# Substitutions in a minibinder against a bacterial macroglobulin domain

The target is a macroglobulin domain-containing protein from Bacteria candidate phyla: MGVGVALLMLAAVASAQDGFRVTHTADRSNPGQTRINGTVFNDNRLDAVDVYVTAEALDASGKTVARGIAFVSPSIASGRSASFSATVPTMPGATSYRARVSSFRFGAGLQSP

The starting minibinder has 63 residues: PRIKLVNMPDDPKLMERAMAIVRKYATDPDDEVVILYDKFDDAAIIAIFNPHTGELLTPTIDL

Computed backbone of the complex, before any changes:
Amino acid sequence: MGVGVALLMLAAVASAQDGFRVTHTADRSNPGQTRINGTVFNDNRLDAVDVYVTAEALDASGKTVARGIAFVSPSIASGRSASFSATVPTMPGATSYRARVSSFRFGAGLQSP
Amino acid sequence: PRIKLVNMPDDPKLMERAMAIVRKYATDPDDEVVILYDKFDDAAIIAIFNPHTGELLTPTIDL
Repeated sequence: MGVGVALLMLAAVASAQDGFRVTHTADRSNPGQTRINGTVFNDNRLDAVDVYVTAEALDASGKTVARGIAFVSPSIASGRSASFSATVPTMPGATSYRARVSSFRFGAGLQSP
Repeated sequence: PRIKLVNMPDDPKLMERAMAIVRKYATDPDDEVVILYDKFDDAAIIAIFNPHTGELLTPTIDL
């Protein structure tokens, strides 16, 4: 009786580069301006400080055709989240949108009395 | 206008190009401007907000 039990290891894949997850929806109800609303989740073990998001409009080939930025929060505590709203110019060729954290600092300096 | 720089590299030519756009579009002294360098796209992005009208302008800078 020598049948080994195979363990199925499911590797969790996360964006290790920044430790953030960003969700978004696009609201194109206004002519000329698309509102990108979303949430930034701080999955880092440190607080994130001065957090900005870049939102992009992409055409069918994946080329960026417009950009907008949003200030998310002066602070997002470790394990917490903050909402944002960015405005991106509405471009006729835009077929999709993406959003990502494009600037932040870790708040280790903010822990100093 | 009130200008905030975010993640801007020490690049005088990029700064000059960004400021030329700001001068062209941020004509109200009360305009609030953010110039953000996005390292993933290697691009500077400008947002100009007028707090009196609520207008927001996001001109694209060619790199």

The site lies across the target's β-strands. Target Tyr52 and Ile69 offer a hydrophobic surface, initially covered by binder Val6, Val34, Leu36, Ile45 and Ala47. Nearby, target Thr54, Glu56, Arg67, Arg98 and Arg100 form a polar, mostly basic patch facing binder Asp38, Phe40 and Asp41.

Every structure and binding verdict here comes from prediction, with nothing measured. Each mutant is made from and compared with the incumbent, the best design so far, and substitutions always refer to the binder.

## V6M and L36D

The V6M, L36D mutant ranks worse than the starting design. Binder Val6 and Leu36 both rest on target Tyr52, and Leu36 also reaches target Ile69. The mutant cannot be placed reliably. Burying a carboxylate against hydrophobic side chains is a plausible cost, but the methionine may contribute too.

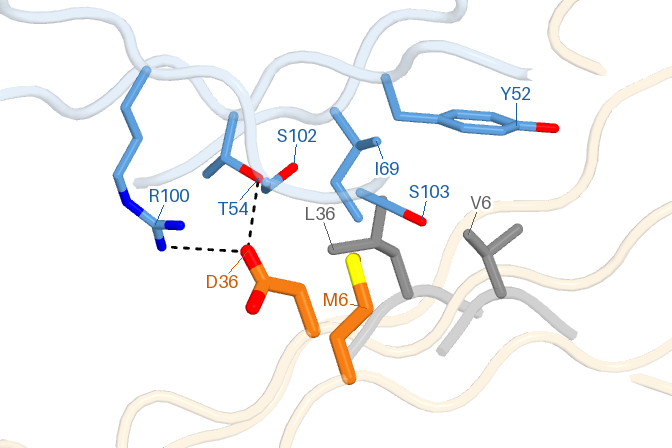
V6M and L36D near target Tyr52 and Ile69, with old side chains gray, new ones orange and target residues blue. Only one of the repeated predictions is pictured each time, with dashes for its possible hydrogen bonds; the text follows the consensus of the predictions, so the two can differ.

## K4Y and V34W

Pairing K4Y with V34W is disfavored by the calculation. In the incumbent, Lys4 hydrogen-bonds to target Tyr52 and Val34 lies against target Ile69. Two large aromatics might crowd this area, though the mutant's pose is too uncertain to show it.

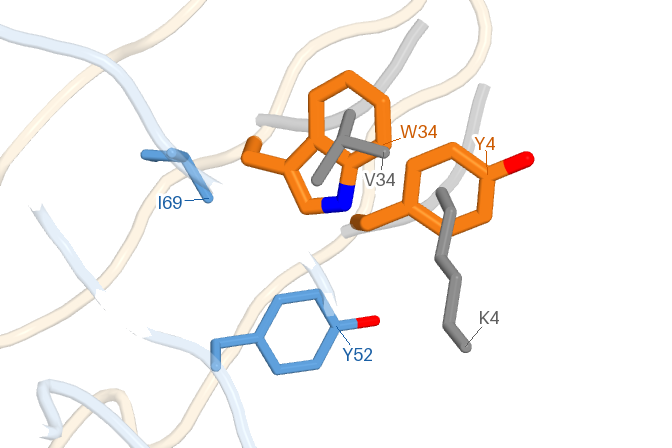
K4Y and V34W beside target Tyr52 and Ile69.

## D38M

D38M ranks better and becomes the incumbent. Binder Asp38 gives up a hydrogen bond to target Thr54 and a salt bridge to Arg100, while methionine settles against target Ile69 and Ser102.

The binder shifts, so that its Asn7 hydrogen-bonds to target Ser103 and its Phe40 meets target Thr54 and Ser102. These gains apparently outweigh the losses, which also include binder Asp41's salt bridge to target Arg67.

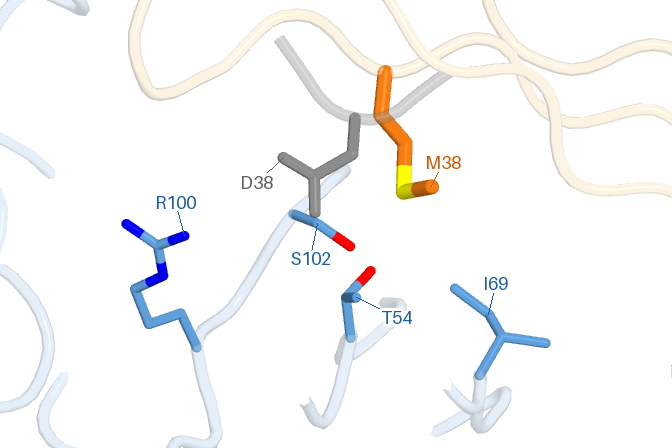
D38M among target Thr54, Ile69, Arg100 and Ser102.

## D62E

With D62E, the design is predicted to bind more weakly, so Asp62 stays. Either acid forms a salt bridge with target Arg67, but the mutant loses binder Thr60's hydrogen bond to that arginine. In this background, the extra methylene may disturb the local geometry.

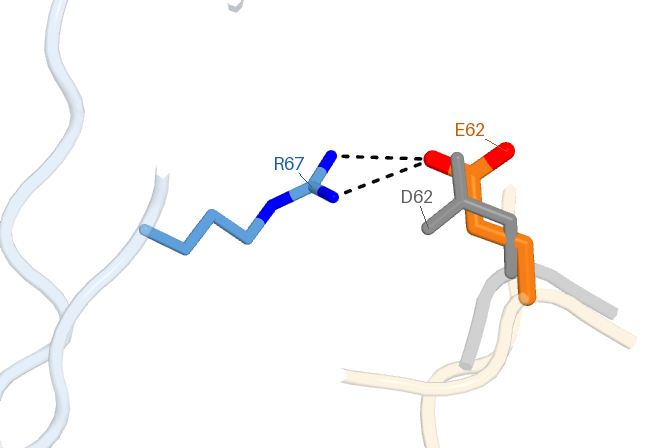
D62E next to target Arg67.

## F40E

F40E ranks far worse. The ring of binder Phe40 covers target Thr54, Arg100 and Ser102 from a loop, and glutamate yields no dependable pose. The Met38 incumbent seems to rely on that packing, which an acid fails to replace despite the nearby arginine.

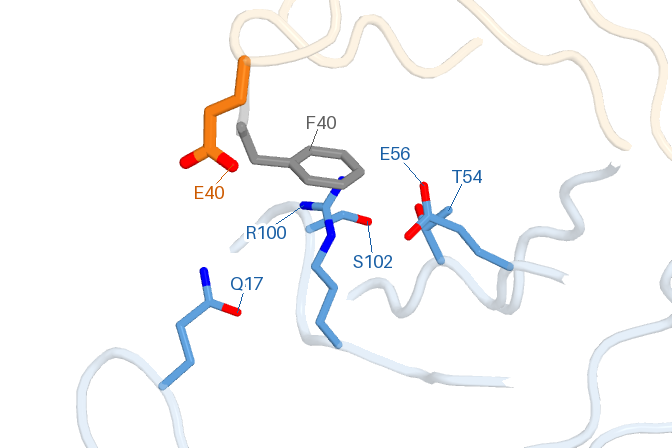
F40E with target Thr54, Glu56, Arg100 and Ser102.

## A43V and D62E

Together, A43V and D62E are superior by the score, and both carry forward. Binder Glu62 keeps the salt bridge to target Arg67 and also packs against it, while binder Met38 gains contact with target Thr54.

Since D62E alone ranks worse, Val43 makes the difference here. Neither alanine nor valine steadily touches the target at this stage, so the effect may be indirect, perhaps through valine's preference for strands.

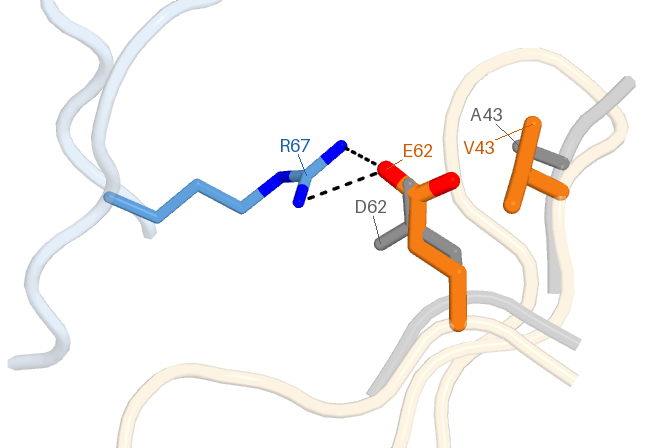
A43V and D62E with target Arg67.

## F40Y and G54Y

The calculation strongly disfavors F40Y with G54Y, and neither is kept. Binder Tyr40 hydrogen-bonds to target Glu56 but lacks phenylalanine's contact with target Thr54. Binder Tyr54 reaches target Phe71, whereas glycine only grazes Ile69. Meanwhile, binder Val6 and Val34 come off target Tyr52, which may be the real cost. Either substitution could be responsible.

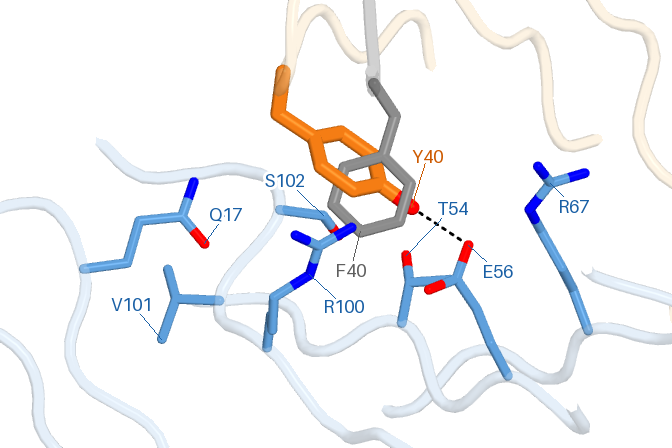
F40Y among target Thr54, Glu56, Arg100 and Ser102.

## L56Y

L56Y is predicted to bind much more weakly. Binder Leu56 only brushes target Arg67 and Ile69, while tyrosine presses against Ile69 and hydrogen-bonds to its backbone. However, binder Val34, Met38 and Phe49 lose their respective contacts with target Tyr52, Thr54 and Ile69. The larger loop residue appears to gain its foothold at the strands' expense.

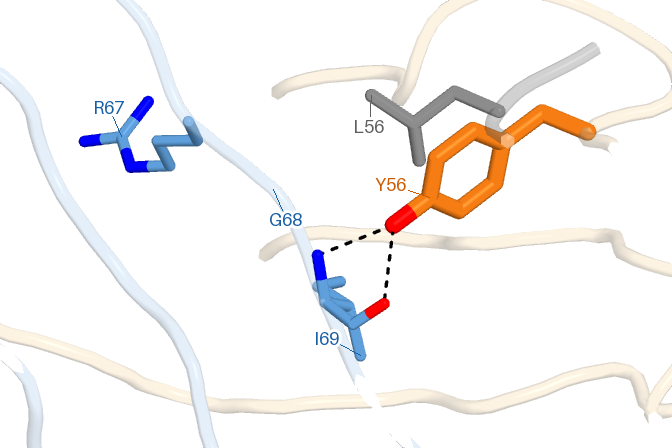
L56Y alongside target Arg67, Gly68 and Ile69.

## M38D and F40I

Combining M38D with F40I ranks better, giving a new incumbent. Binder Asp38 replaces methionine's packing against target Thr54 with a hydrogen bond and recovers the salt bridge to Arg100. Binder Ile40 touches only that arginine, a smaller footprint than phenylalanine's.

The pose shifts again, moving binder Val34 from target Tyr52 to Ile69, while binder Asp41 trades target Arg98 for Arg67. Methionine outranks aspartate when Phe40 is present, so positions 38 and 40 probably depend on each other.

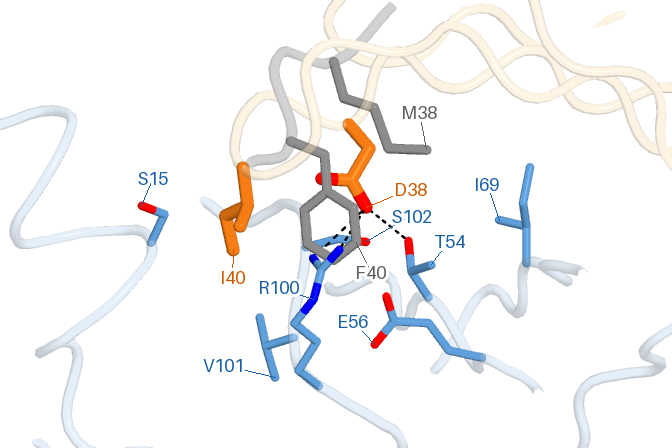
M38D and F40I near target Thr54, Ile69, Arg100 and Ser102.

## I40E and E55N

The I40E, E55N mutant ranks about the same, and the incumbent stays. Binder Glu40 retains isoleucine's packing against target Arg100 and adds a salt bridge. At binder position 55, the hydrogen bond moves from target Asn30 to Arg35. The substitutions could each be neutral, or they could cancel.

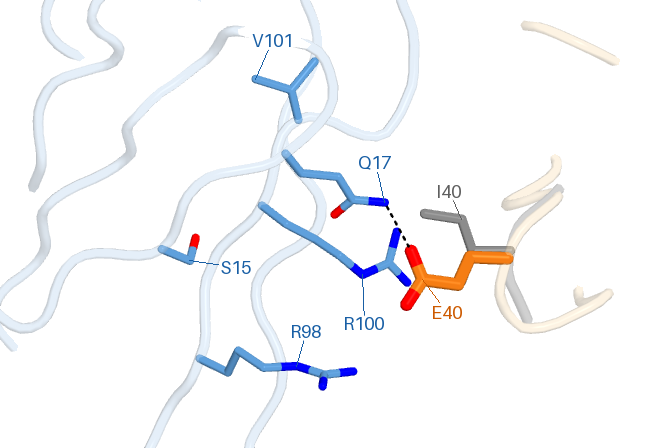
I40E with target Gln17, Arg98 and Arg100.

## K4I

K4I leaves predicted binding essentially unchanged and is not adopted. Lysine and isoleucine both merely skim target Tyr52 in this pose, so there is probably little to gain or lose.

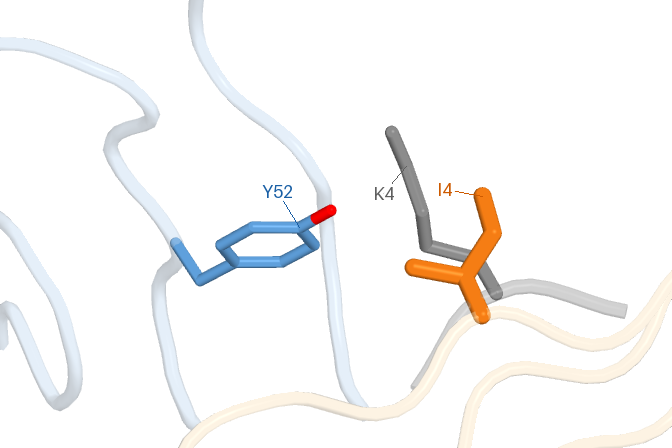
K4I beside target Tyr52.

## F49Y

F49Y is predicted to bind more tightly and is carried forward. Binder Phe49 hardly reaches target Ile69, but tyrosine hydrogen-bonds to that residue's backbone. With no other contact changing, the likely explanation is the added hydroxyl, which finds a polar partner while the ring is preserved.

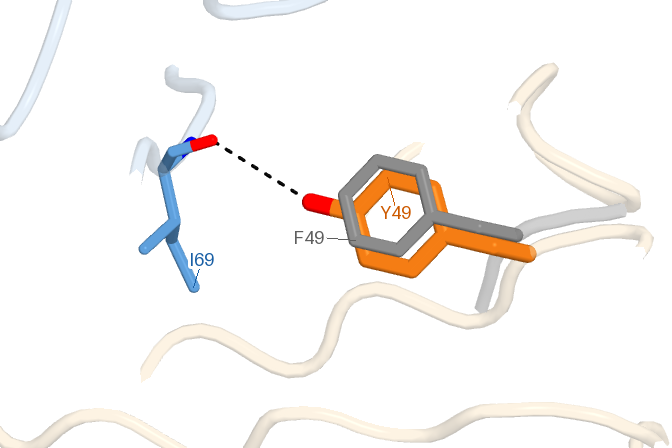
F49Y next to target Ile69.

## T60F

By the score, T60F is far inferior. Binder Thr60 lies against target Arg67 and hydrogen-bonds to its backbone. Phenylalanine spreads over target Val65, Ala66 and Arg67 but loses that bond. Binder Asp41 and Val43 also stop packing against the arginine, suggesting that broader coverage cannot repay a disrupted fit around it.

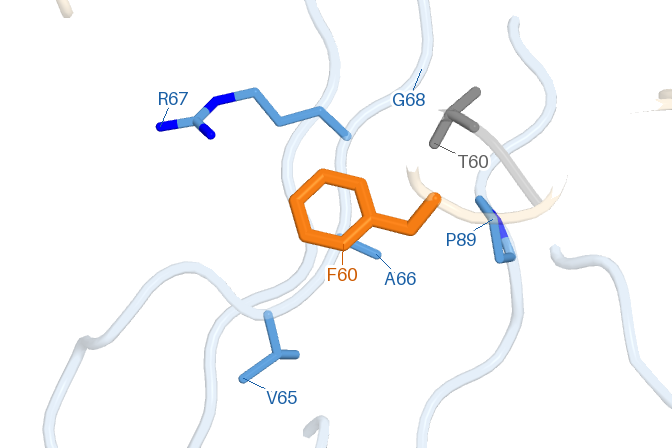
T60F among target Val65, Ala66, Arg67 and Pro89.

## D38E

D38E ranks much worse. Binder Asp38's bonds to target Thr54 and Arg100 disappear, and Glu38 lies against target Tyr52 in a different pose. Charge is unchanged, so aspartate's shorter reach seems necessary for this particular polar arrangement.

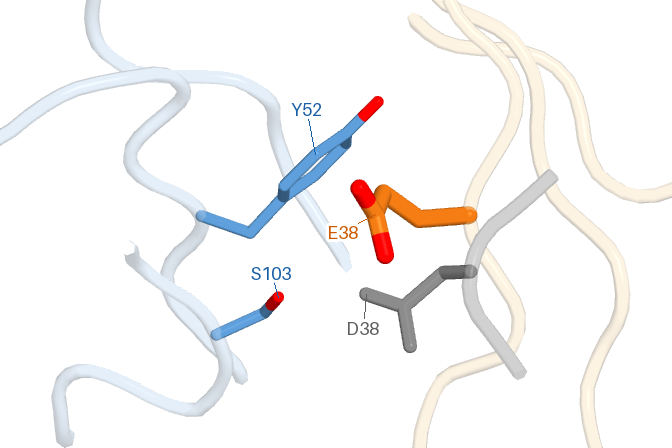
D38E near target Tyr52 and Ser103, with the old binder laid onto the new pose.

## D38E and T60D

D38E with T60D is heavily disfavored by the calculation. The substitutions alter the binder's links to target Thr54, Arg100 and the Arg67 backbone, and no trustworthy pose emerges. Because D38E alone is already very costly, the effect of T60D cannot be separated.

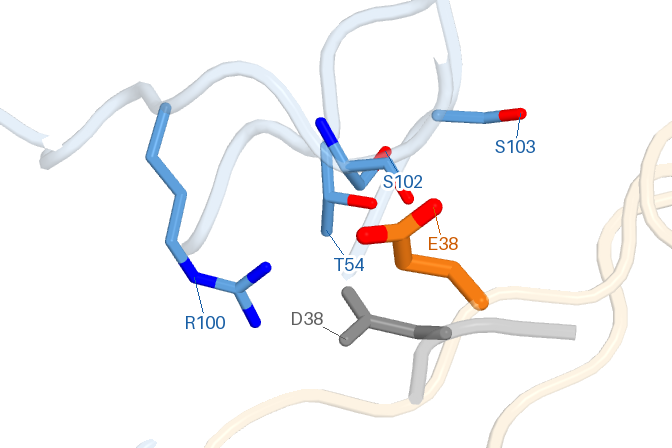
D38E near target Thr54 and Arg100, with the mutant laid onto the earlier design's pose.

## E62D

The reversion E62D is predicted to bind more weakly, so Glu62 remains. Aspartate keeps the salt bridge to target Arg67 but loses glutamate's packing and hydrogen bond to the arginine's backbone. Binder contacts with target Asn30 and Pro89 also go. The longer acid seems useful in this background, which includes Val43, despite its earlier cost with Ala43.

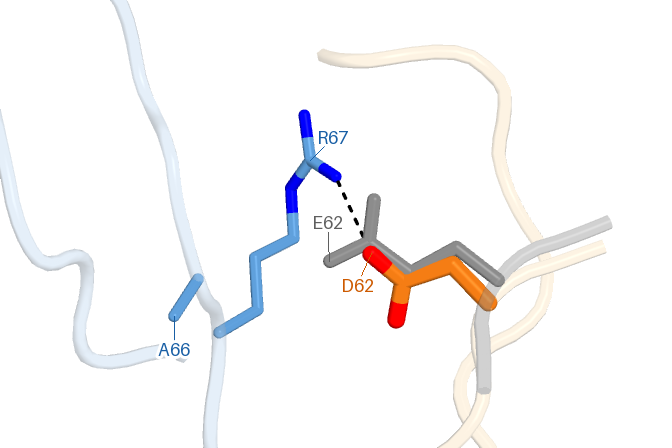
E62D beside target Ala66 and Arg67.

## I45M

I45M is far inferior by the score. Both side chains touch target Arg67 and Ile69, so the direct contacts do not explain the drop. Elsewhere, binder Val34 and Tyr49 lose their hold on target Ile69, and binder Glu55 lets go of target Asn30. Compact, β-branched isoleucine may seat the sheet in a way flexible methionine cannot.

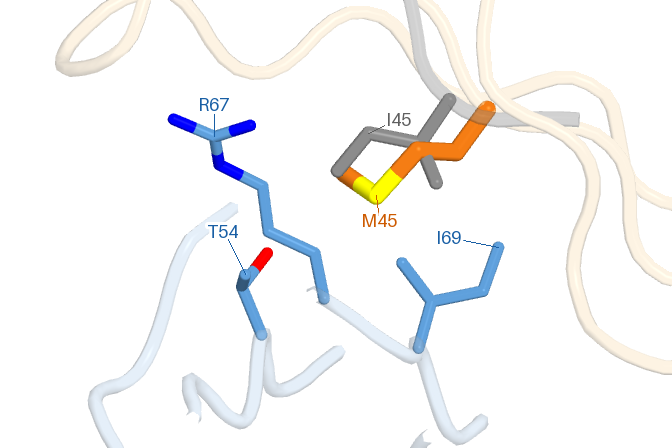
I45M with target Thr54, Arg67 and Ile69.

## I40E

On its own, I40E ranks level with the incumbent, which keeps Ile40. Glutamate preserves the packing against target Arg100, adds a salt bridge to it and hydrogen-bonds to target Gln17. The cost of stripping water from these groups may offset the new bonds. The contrast with F40E suggests that the Asp38 design depends less on a hydrophobic residue here than the Met38 design does.

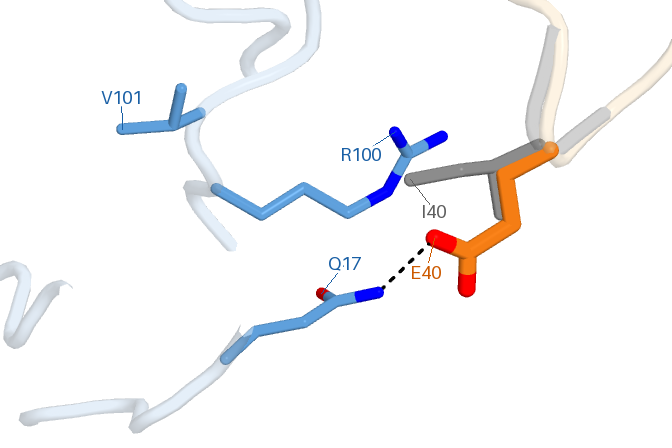
I40E near target Gln17, Arg100 and Val101.

## I45N

I45N is predicted to bind far more weakly and is dropped. Asparagine keeps isoleucine's contact with target Ile69 but loses Arg67. Binder Asp38's hydrogen bond to target Thr54 also disappears, as does the packing of binder Ile40 and Asp41 against the target arginines. A small polar amide is probably a poor filler for this central position.

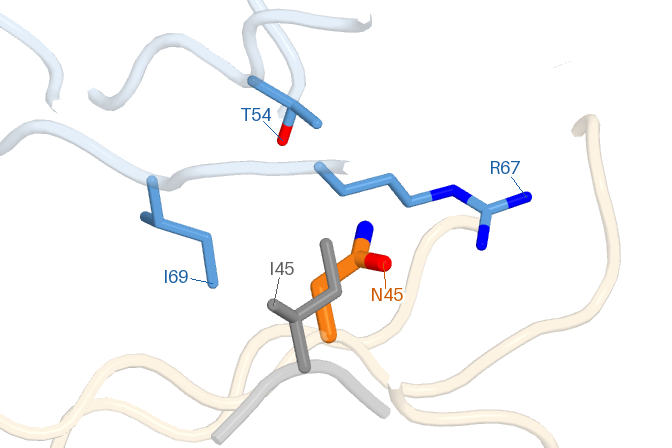
I45N among target Thr54, Arg67 and Ile69.

## The resulting design

The best design overall is the F49Y mutant, which carries F40I, A43V, F49Y and D62E relative to the start. It ranks far better than the starting design, and its interface is predicted with confidence.

Its sequence is: PRIKLVNMPDDPKLMERAMAIVRKYATDPDDEVVILYDKIDDVAIIAIYNPHTGELLTPTIEL

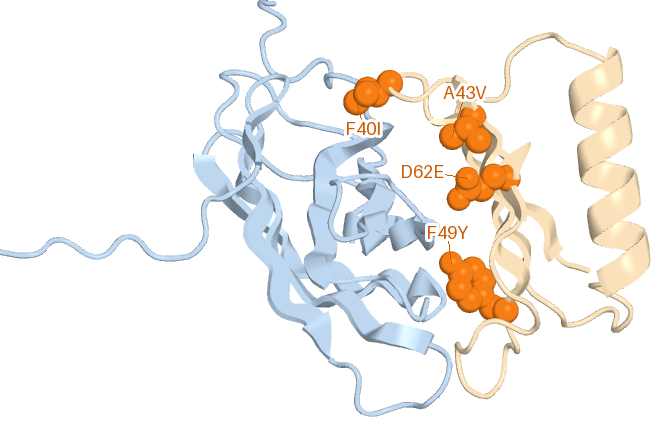
The final complex, with the target pale blue, the binder pale orange and side chains that differ from the start as orange spheres.

## What this target wants from a binder

The predictions favor an aliphatic face over target Tyr52 and Ile69, supplied by binder Val6, Val34, Leu36 and Ile45. The evidence is clearest at position 45, where both methionine and asparagine fall far short of isoleucine.

Around that face, they favor polar groups with a suitable reach. Binder Tyr49 bonds to the backbone of target Ile69, and binder Thr60 to that of Arg67. Binder Asp41 and Glu62 pair with this arginine's charge, with glutamate preferred at 62 in designs containing Val43. Binder Asp38 links target Thr54 and Arg100, accompanied by isoleucine or glutamate at binder position 40, although methionine is preferred at 38 alongside Phe40. At the rim, binder Asn7 meets target Ser102 and Ser103, while binder Glu55 and Leu56 reach target Asn30 and Pro89.

The calculations argue against glutamate at binder position 38, tyrosine at 56 and phenylalanine at 60. Warnings about charge at 36 or bulk at 34 are less certain, since those substitutions come in pairs. A new contact is best judged by what it displaces, and a substitution deserves another look once its neighbors change.